The target, an 8-oxo-dGTP diphosphatase from Micromonosporaceae: MHVVVTGALVENGAVLLVHRRPTRRAYPDLWDLPGGHVEAGESELQALAREMREELGVHIVAESSSRLGDWHAGSGEDAVHVGVWQIGDWVGSPTNRAPDEHDDIAWVGISELSGLPLVHDDMAALVRSLREPDRLPRRDEARTAASPSGPEVHRCSPLRS

The starting design, a minibinder of 63 residues: PTREELERMLLEEIRERGVRERLRPYEMVAEVAERYRLSDDEIEELLADVYRFLKQLEREAAQ

Computed backbone of the complex, before any changes:
């Protein structure tokens, strides 16, 4: 059995998703939460932190993370347990650091998730159960500057699917 | 400066000025990390310490 962790970064009512390349062997051409396999000797939170660095270039505050739930996929020796974590605080602006795996990343409104082709039917429901994180102080924001500036991440409609 | 000295300086600045909302504690960590070329592990240790400190300040302010 394989253990996978995925992380939900939530900001301004949107969650950060990655789009799996059509050439991927598993779940090609679908939107997913960023994440990956837990390696030998890692806890789930250690793997979560490593994967967020590797895929997005951000450093998470692991203690700010809370478990939303999980799901299972596959069967037998190929069974996968996917843990889903909400990440409370992080440093950095997400960028696509794994272009061989993902051909896009985007901030997607939580209310718009049902319109996307997602890797798992239950993902939208779990993400919709998110609460806005109780975030520690960040850069002062005028109403028009509520989003982080400069990332290659789209605050988009789901039309890419 | 050592990582511990950088952390102490950062925490003192946050305590003194954090409630004014002009400081961005995690952006301050990012700036220190870039300037002093901290490793990924050092950055995440510093973030954890800053997080715990900010939670402590919140508790003190609520008293």
């Amino acid at each position: 059995m394989h253990v996978v962790v995925t992380g939900a970064l939530v900001e301004n009512g949107a969650v950060l998703l990655v789009h799996r390349r059509p050439t991927r062997r598993a779940y090609p051409d679908l939107w997913d939460l960023p994440g990956g396999h837990v390696e030998a000797g890692e806890s789930e939170l250690q793997a979560l932190a490593r994967e967020m660095r590797e895929e997005l270039g951000v450093h998470i505050v692991a203690e700010s993370s809370s478990r939303l739930g999980d799901w299972h996929a596959g069967s037998g020796e190929d069974a996968v347990h996917v843990g889903v974590w909400q990440i409370g605080d992080w440093v950095g602006s997400p960028t696509n650091r794994a272009p061989d795996e993902h051909d896009d990343i985007a901030w997607v409104g939580i209310s718009e998730l049902s319109g996307l082709p997602l890797v798992h039917d239950d993902m939208a429901a779990l993400v919709r159960s998110l609460r806005e994180p109780d975030r520690l102080p960040r850069r002062d924001e005028a109403r028009t500057a509520a989003s982080p500036s400069g990332p290659e991440v789209h605050r988009c409609s789901p039309l890419r699917s | 400066p050592t990582r511990e000295e950088l952390e102490r300086m950062l925490l003192e600045e946050i305590r003194e000025r954090g409630v004014r909302e002009r400081l961005r504690p995690y952006e301050m960590v990012a700036e220190v990390a870039e300037r002093y070329r901290l490793s990924d592990d050092e950055i995440e240790e510093l973030l954890a310490d800053v997080y715990r400190f900010l939670k402590q300040l919140e508790r003190e302010a609520a008293q």

The site consists largely of target loops. V61, V91 and L136 offer nonpolar surface, H59, S64 and D89 add polar groups, and R53, E63 and R139 supply charged partners. From the binder's helix 2, Y26 rests against target V61, D89 and V91, while E27 forms a salt bridge with target R139. Along helix 3, binder D40 and E44 pair with target R53, binder I43 and L47 lie against target H59, and binder Y51 and R52 meet target E63.

All structures and binding effects described here are inferred by computation, and none has been observed in an experiment. Each trial makes swaps in the parent sequence, meaning the best binder so far, and is compared with it.

Trial 1 makes the swaps P25R/E27Y and ranks lower. In the parent sequence, P25 in helix 2 has no lasting contact, while E27 pairs with target R139. The variant cannot be placed reliably on the target, so its contacts are unknown. Tyrosine cannot preserve a salt bridge, and removing proline may loosen the start of the helix, but neither effect is isolated. The starting design stays.

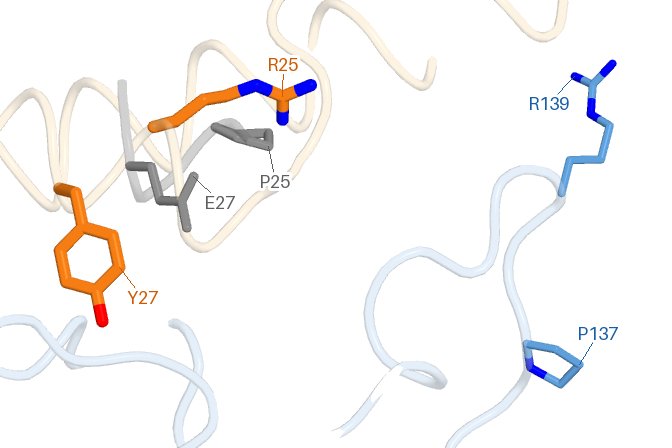
P25R/E27Y near target P137 and R139, with old side chains in gray, new ones in orange and target residues in blue. Dashes in these pictures mark polar contacts in a single prediction; the discussion ignores those that don't recur across predictions.

With R24N/L54F in trial 2, the modelled interface improves. The binder's loop residue R24 sits close to target R139, putting like charges together. Neutral N24 instead lies against target L136 and hydrogen-bonds to the backbone of P137. In helix 3, F54 meets target L136 just as leucine does. The pose shifts, and binder E31 gains a salt bridge with target R139. Relief of repulsion is a plausible contributor, though the credit belongs to the pair. Both swaps enter the parent sequence.

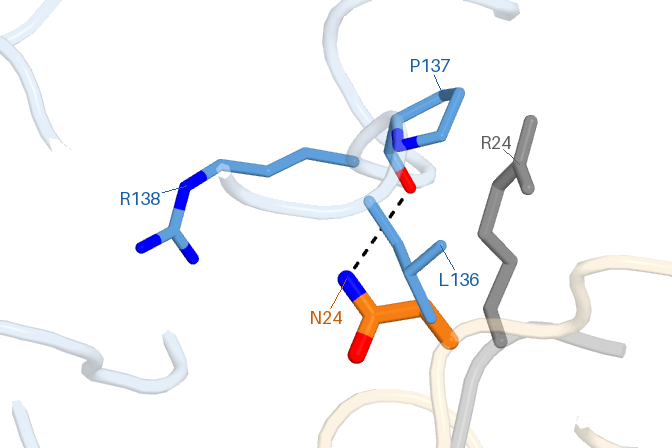
R24N beside target L136, P137 and R138, with the old binder laid onto the new pose.

In trial 3, L23P/L47F, predicted affinity is lower. Binder loop position 23 only grazes the target with either side chain. In helix 3, L47 contacts target H59 and V61, whereas the larger F47 reaches V61, D89, W90, V91 and L136. The binder moves: its Y26 gains a hydrogen bond to target D89 but leaves V61, and its N24 loses the contacts with target L136 and P137. The ring may win its extra packing by displacing other useful interactions. Neither swap is kept.

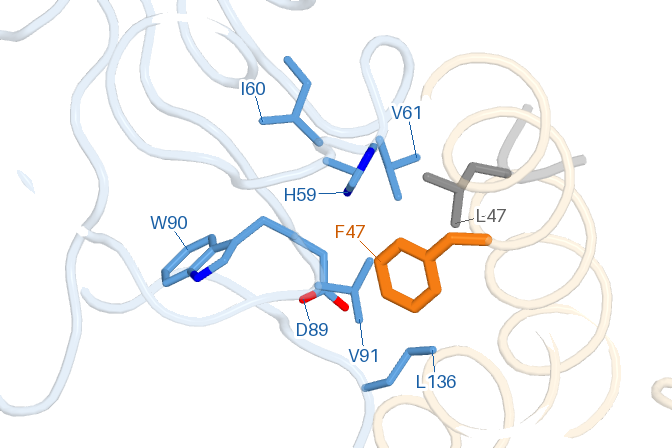
L47F among target H59, V61, D89, W90, V91 and L136.

Trial 4 introduces V32A/A48S, and the design ranks higher. Binder position 32, in helix 2, makes no persistent contact before or after. In helix 3, A48 merely brushes target E63, while S48 hydrogen-bonds to it. Serine adds a hydroxyl suited to a carboxylate at little cost in bulk. That is the likelier explanation, although V32A could act through the binder's own fold. Both swaps are carried forward.

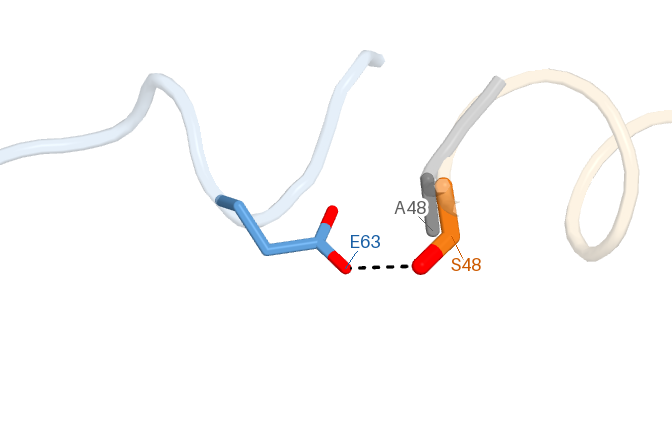
A48S next to target E63.

For L23R/L47A in trial 5, predicted affinity is higher. Binder position 23 gives up a faint contact with target L136. Where L47 presses against target H59, V61 and V91, A47 only skims the valines. In the shifted pose, binder A30 leaves target V91, but binder Y26 gains packing with target W90 and V91 and a hydrogen bond to D89. A smaller side chain at 47 may therefore let the tyrosine settle more fully. This variant becomes the parent sequence.

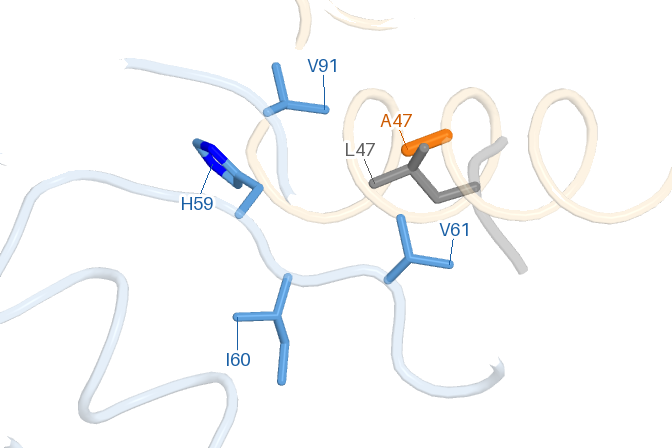
L47A facing target H59, I60, V61 and V91.

Trial 6 tests N24W/Y51T, and the modelled interface deteriorates sharply. Binder N24 has no stable partner in the current parent sequence, and tryptophan finds none either. In helix 3, Y51 spans target V61, E63 and S64, but the short T51 reaches only V61. The pose shifts, and binder Y26 also loses target V61. Losing the broad aromatic surface at 51 probably accounts for much of the damage. The swaps are discarded.

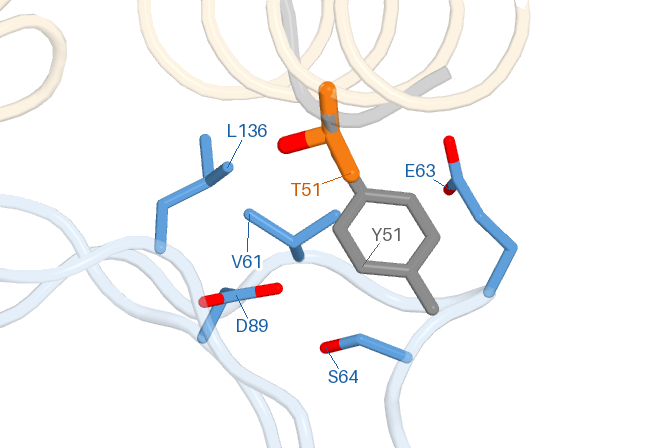
Y51T with target V61, E63, S64, D89 and L136.

A47R/F54Y, in trial 7, ranks far lower. In the parent sequence, A47 lies lightly against target V61 and V91, and F54 no longer holds a consistent contact. No dependable pose emerges for the variant, so any explanation rests on chemistry alone. A long, charged arginine seems a poor match for a tight space beside valines, where it would have to shed water. The parent sequence is unchanged.

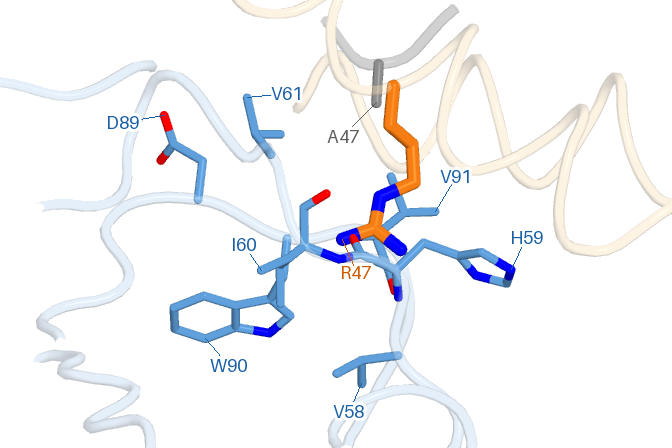
A47R near target H59, V61, D89, W90 and V91, with the variant laid onto the earlier design's pose.

Trial 8 brings P25G/A47L, and predicted affinity is lower. Binder position 25 stays out of contact, while the restored L47 fits against target V61 and V91. The pose changes, adding a salt bridge from binder R22 to target D89, but separating binder Y26 from target W90 and binder V29 from target V91. The hydrogen bond to target H59 passes from binder D40 to E44. Bulk at 47 again appears to disturb helix 2 packing, though glycine's flexibility may also matter. Both swaps are dropped.

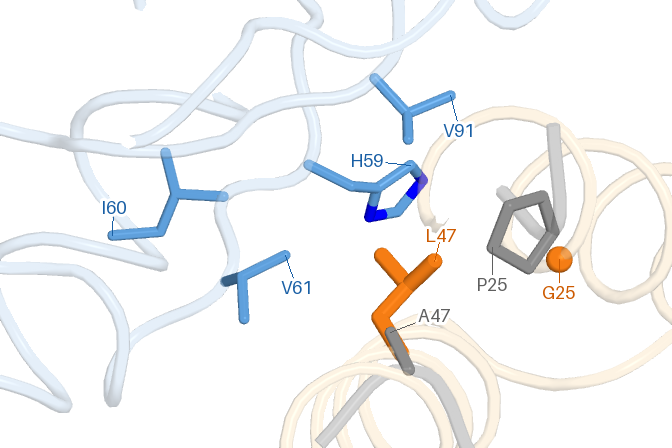
P25G/A47L with target H59, I60, V61 and V91, the old binder laid onto the new pose.

With Y26R/E27R in trial 9, the modelled interface deteriorates. Binder Y26 nestles against target V61, D89, W90 and V91 and hydrogen-bonds to D89. R26 forms a salt bridge with target D89 and a hydrogen bond to the L136 backbone, but abandons the valines and tryptophan and approaches the positive target R135. Binder position 27 has no regular partner in either design. The new polar contacts apparently fail to repay the lost ring packing, and the parent sequence stands.

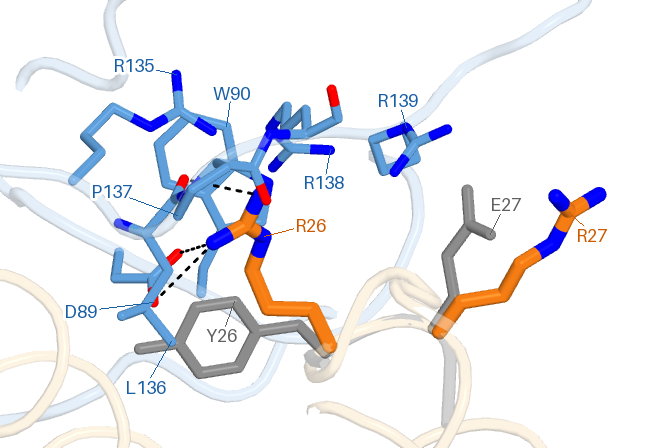
Y26R/E27R alongside target D89, W90, R135, L136 and R139.

Trial 10, R23F/F54Y, ranks lower. Neither binder position engages the target consistently in the parent sequence. Afterwards, F23 grazes target R139 and Y54 leans on target L136, so the contacts do not explain the decline. Exposing a hydrophobic ring on the loop is one possible cost. F54Y also appears in trial 7, whose much steeper fall now points more toward A47R. Neither swap is retained.

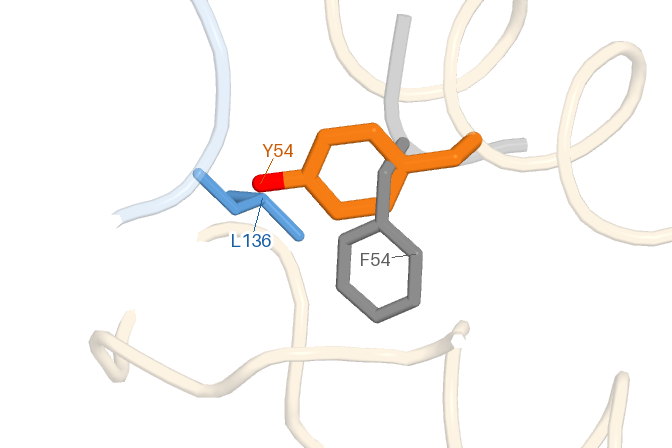
F54Y beside target L136.

After E27G/Y51F in trial 11, predicted affinity is lower. Binder position 27 remains unengaged. F51 preserves the tyrosine's packing with target V61, E63 and S64 and adds D89, leaving no obvious cause among the contacts. Glycine may destabilize helix 2, or the tyrosine hydroxyl may suit this partly polar surface, and the trial cannot separate these ideas. The variant is set aside.

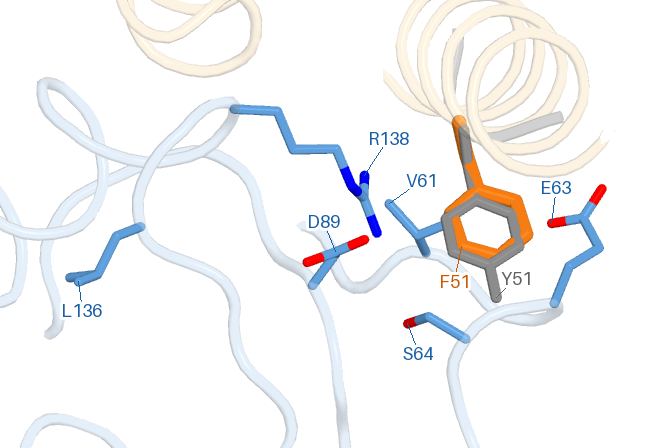
Y51F among target V61, E63, S64, D89, L136 and R138.

Trial 12 applies I43Y/R52K in helix 3, and the modelled interface deteriorates greatly. Binder Y43 touches target H59 and V91 as isoleucine does. K52 still meets target E63 but lacks the arginine's salt bridge, so conserving a charge need not conserve its interaction. Elsewhere, binder V29 loses target V91, binder E44 replaces D40 in hydrogen-bonding to target H59, and binder N24 and Y26 pick up target R138. Crowding at 43 and the missing salt bridge could both contribute. The parent sequence remains.

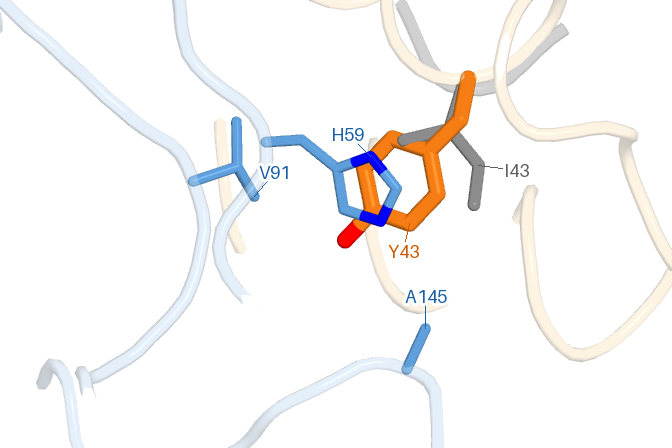
I43Y with target H59, V91 and A145.

In trial 13, E27R/I43Y ranks far lower. In the parent sequence, E27 is free of lasting contacts and I43 sits against target H59 and V91. The variant's placement is too uncertain to interpret. Both trials containing I43Y show large losses, suggesting that this spot prefers a compact aliphatic side chain, although that swap is never tested alone. Nothing is carried forward.

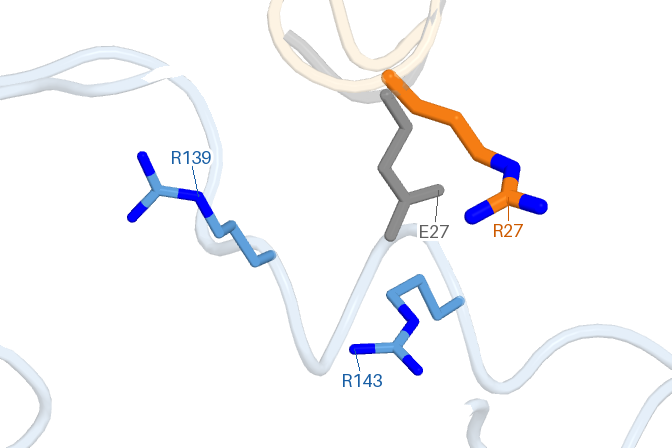
E27R near target R139 and R143, with the variant laid onto the earlier design's pose.

Trial 14 makes the swaps N24D/Y26E, and predicted affinity is much lower. Binder D24 gains a salt bridge with target R138, where asparagine has no firm partner. E26, however, forfeits the tyrosine's packing and hydrogen bond and places a negative charge near target D89. Together with trial 9, this suggests that neither charge substitutes for the aromatic ring at 26. Both swaps are left behind.

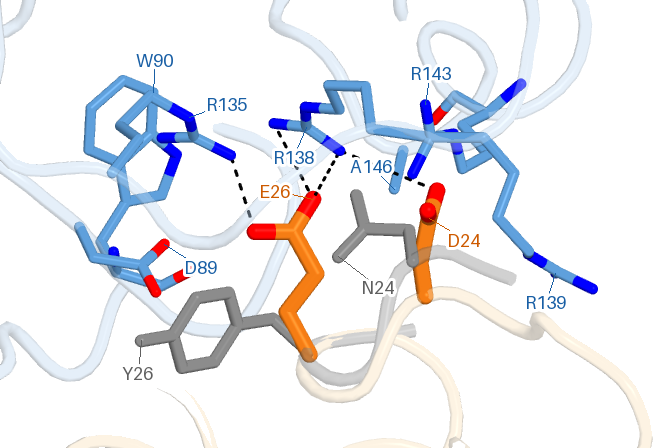
N24D/Y26E with target D89, W90, R135, R138 and R139.

With E27R/E44N in trial 15, the modelled interface improves. Unlike the unengaged glutamate, binder R27 forms salt bridges with target E11 and D140 and hydrogen-bonds to the D140 backbone. The binder's loop joins in: R23 pairs with target D140, and R22 makes a backbone-to-backbone hydrogen bond with target R139. There are costs, since binder N44 loses the salt bridge to target R53 and binder Y26 loses target W90 and its hydrogen bond to D89. Engaging the acidic patch plausibly outweighs them. E27R also occurs in trials 9 and 13, so any benefit seems to depend on context, perhaps on keeping binder Y26 and I43 or on E44N. Both swaps join the parent sequence.

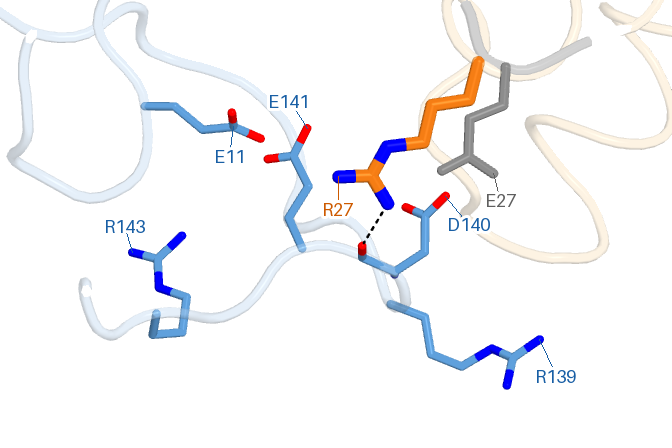
E27R with target E11, R139, D140, E141 and R143.

Trial 16 tests N24R/R52L and ranks lower. In this parent sequence, N24 rests on target R138 and makes hydrogen bonds with D140 and E141. R24 keeps none of these, and uncharged L52 loses the salt bridge to target E63. As the pose shifts, binder R22 and R23 leave target R139 and D140 for D89 and W90, and binder Y26 regains its hydrogen bond to target D89. Each swap removes polar contacts, so either could be responsible, and neither is kept.

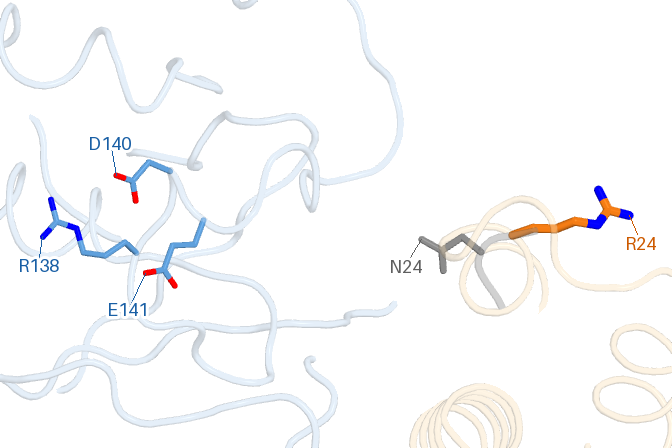
N24R with target R138, D140 and E141.

The best design overall is the one from trial 15. It carries L23R/R24N/E27R/V32A/E44N/L47A/A48S/L54F, ranks far higher than the start, and has a confidently predicted interface.

Its sequence: PTREELERMLLEEIRERGVRERRNPYRMVAEAAERYRLSDDEINELASDVYRFFKQLEREAAQ

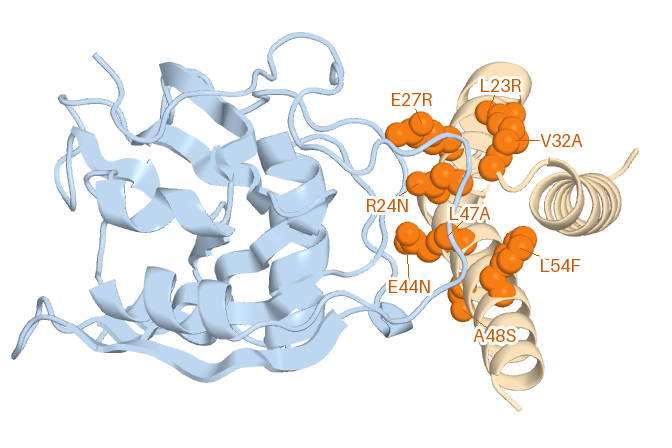
The whole final complex, with the target in pale blue, the binder in pale orange and side chains that differ from the start as orange spheres.

Against this target, the predictions favor an interface built around binder Y26, lying on target V61, D89 and V91, and binder Y51, covering target V61, E63 and S64. Compact aliphatic side chains support these rings, with binder V29 on target V91 and binder I43 on target H59 and V91. Binder position 47 fares best as alanine, apparently because it leaves room for the surrounding packing.

Around this center, the predictions favor matched polar groups. Binder S48 and R52 engage target E63, and binder D40 hydrogen-bonds to target H59. Binder R23 and R27 meet target D140, with R27 also reaching target E11, while binder R22 and a neutral, hydrogen-bonding N24 hold the target loop from R138 to E141.

The predictions disfavor a charge at binder position 26, a short side chain at 51, tyrosine at 43, bulk at 24 or 47, and loss of the arginine at 52. Because every trial pairs its swaps, these preferences are inferences, firmest where different trials agree.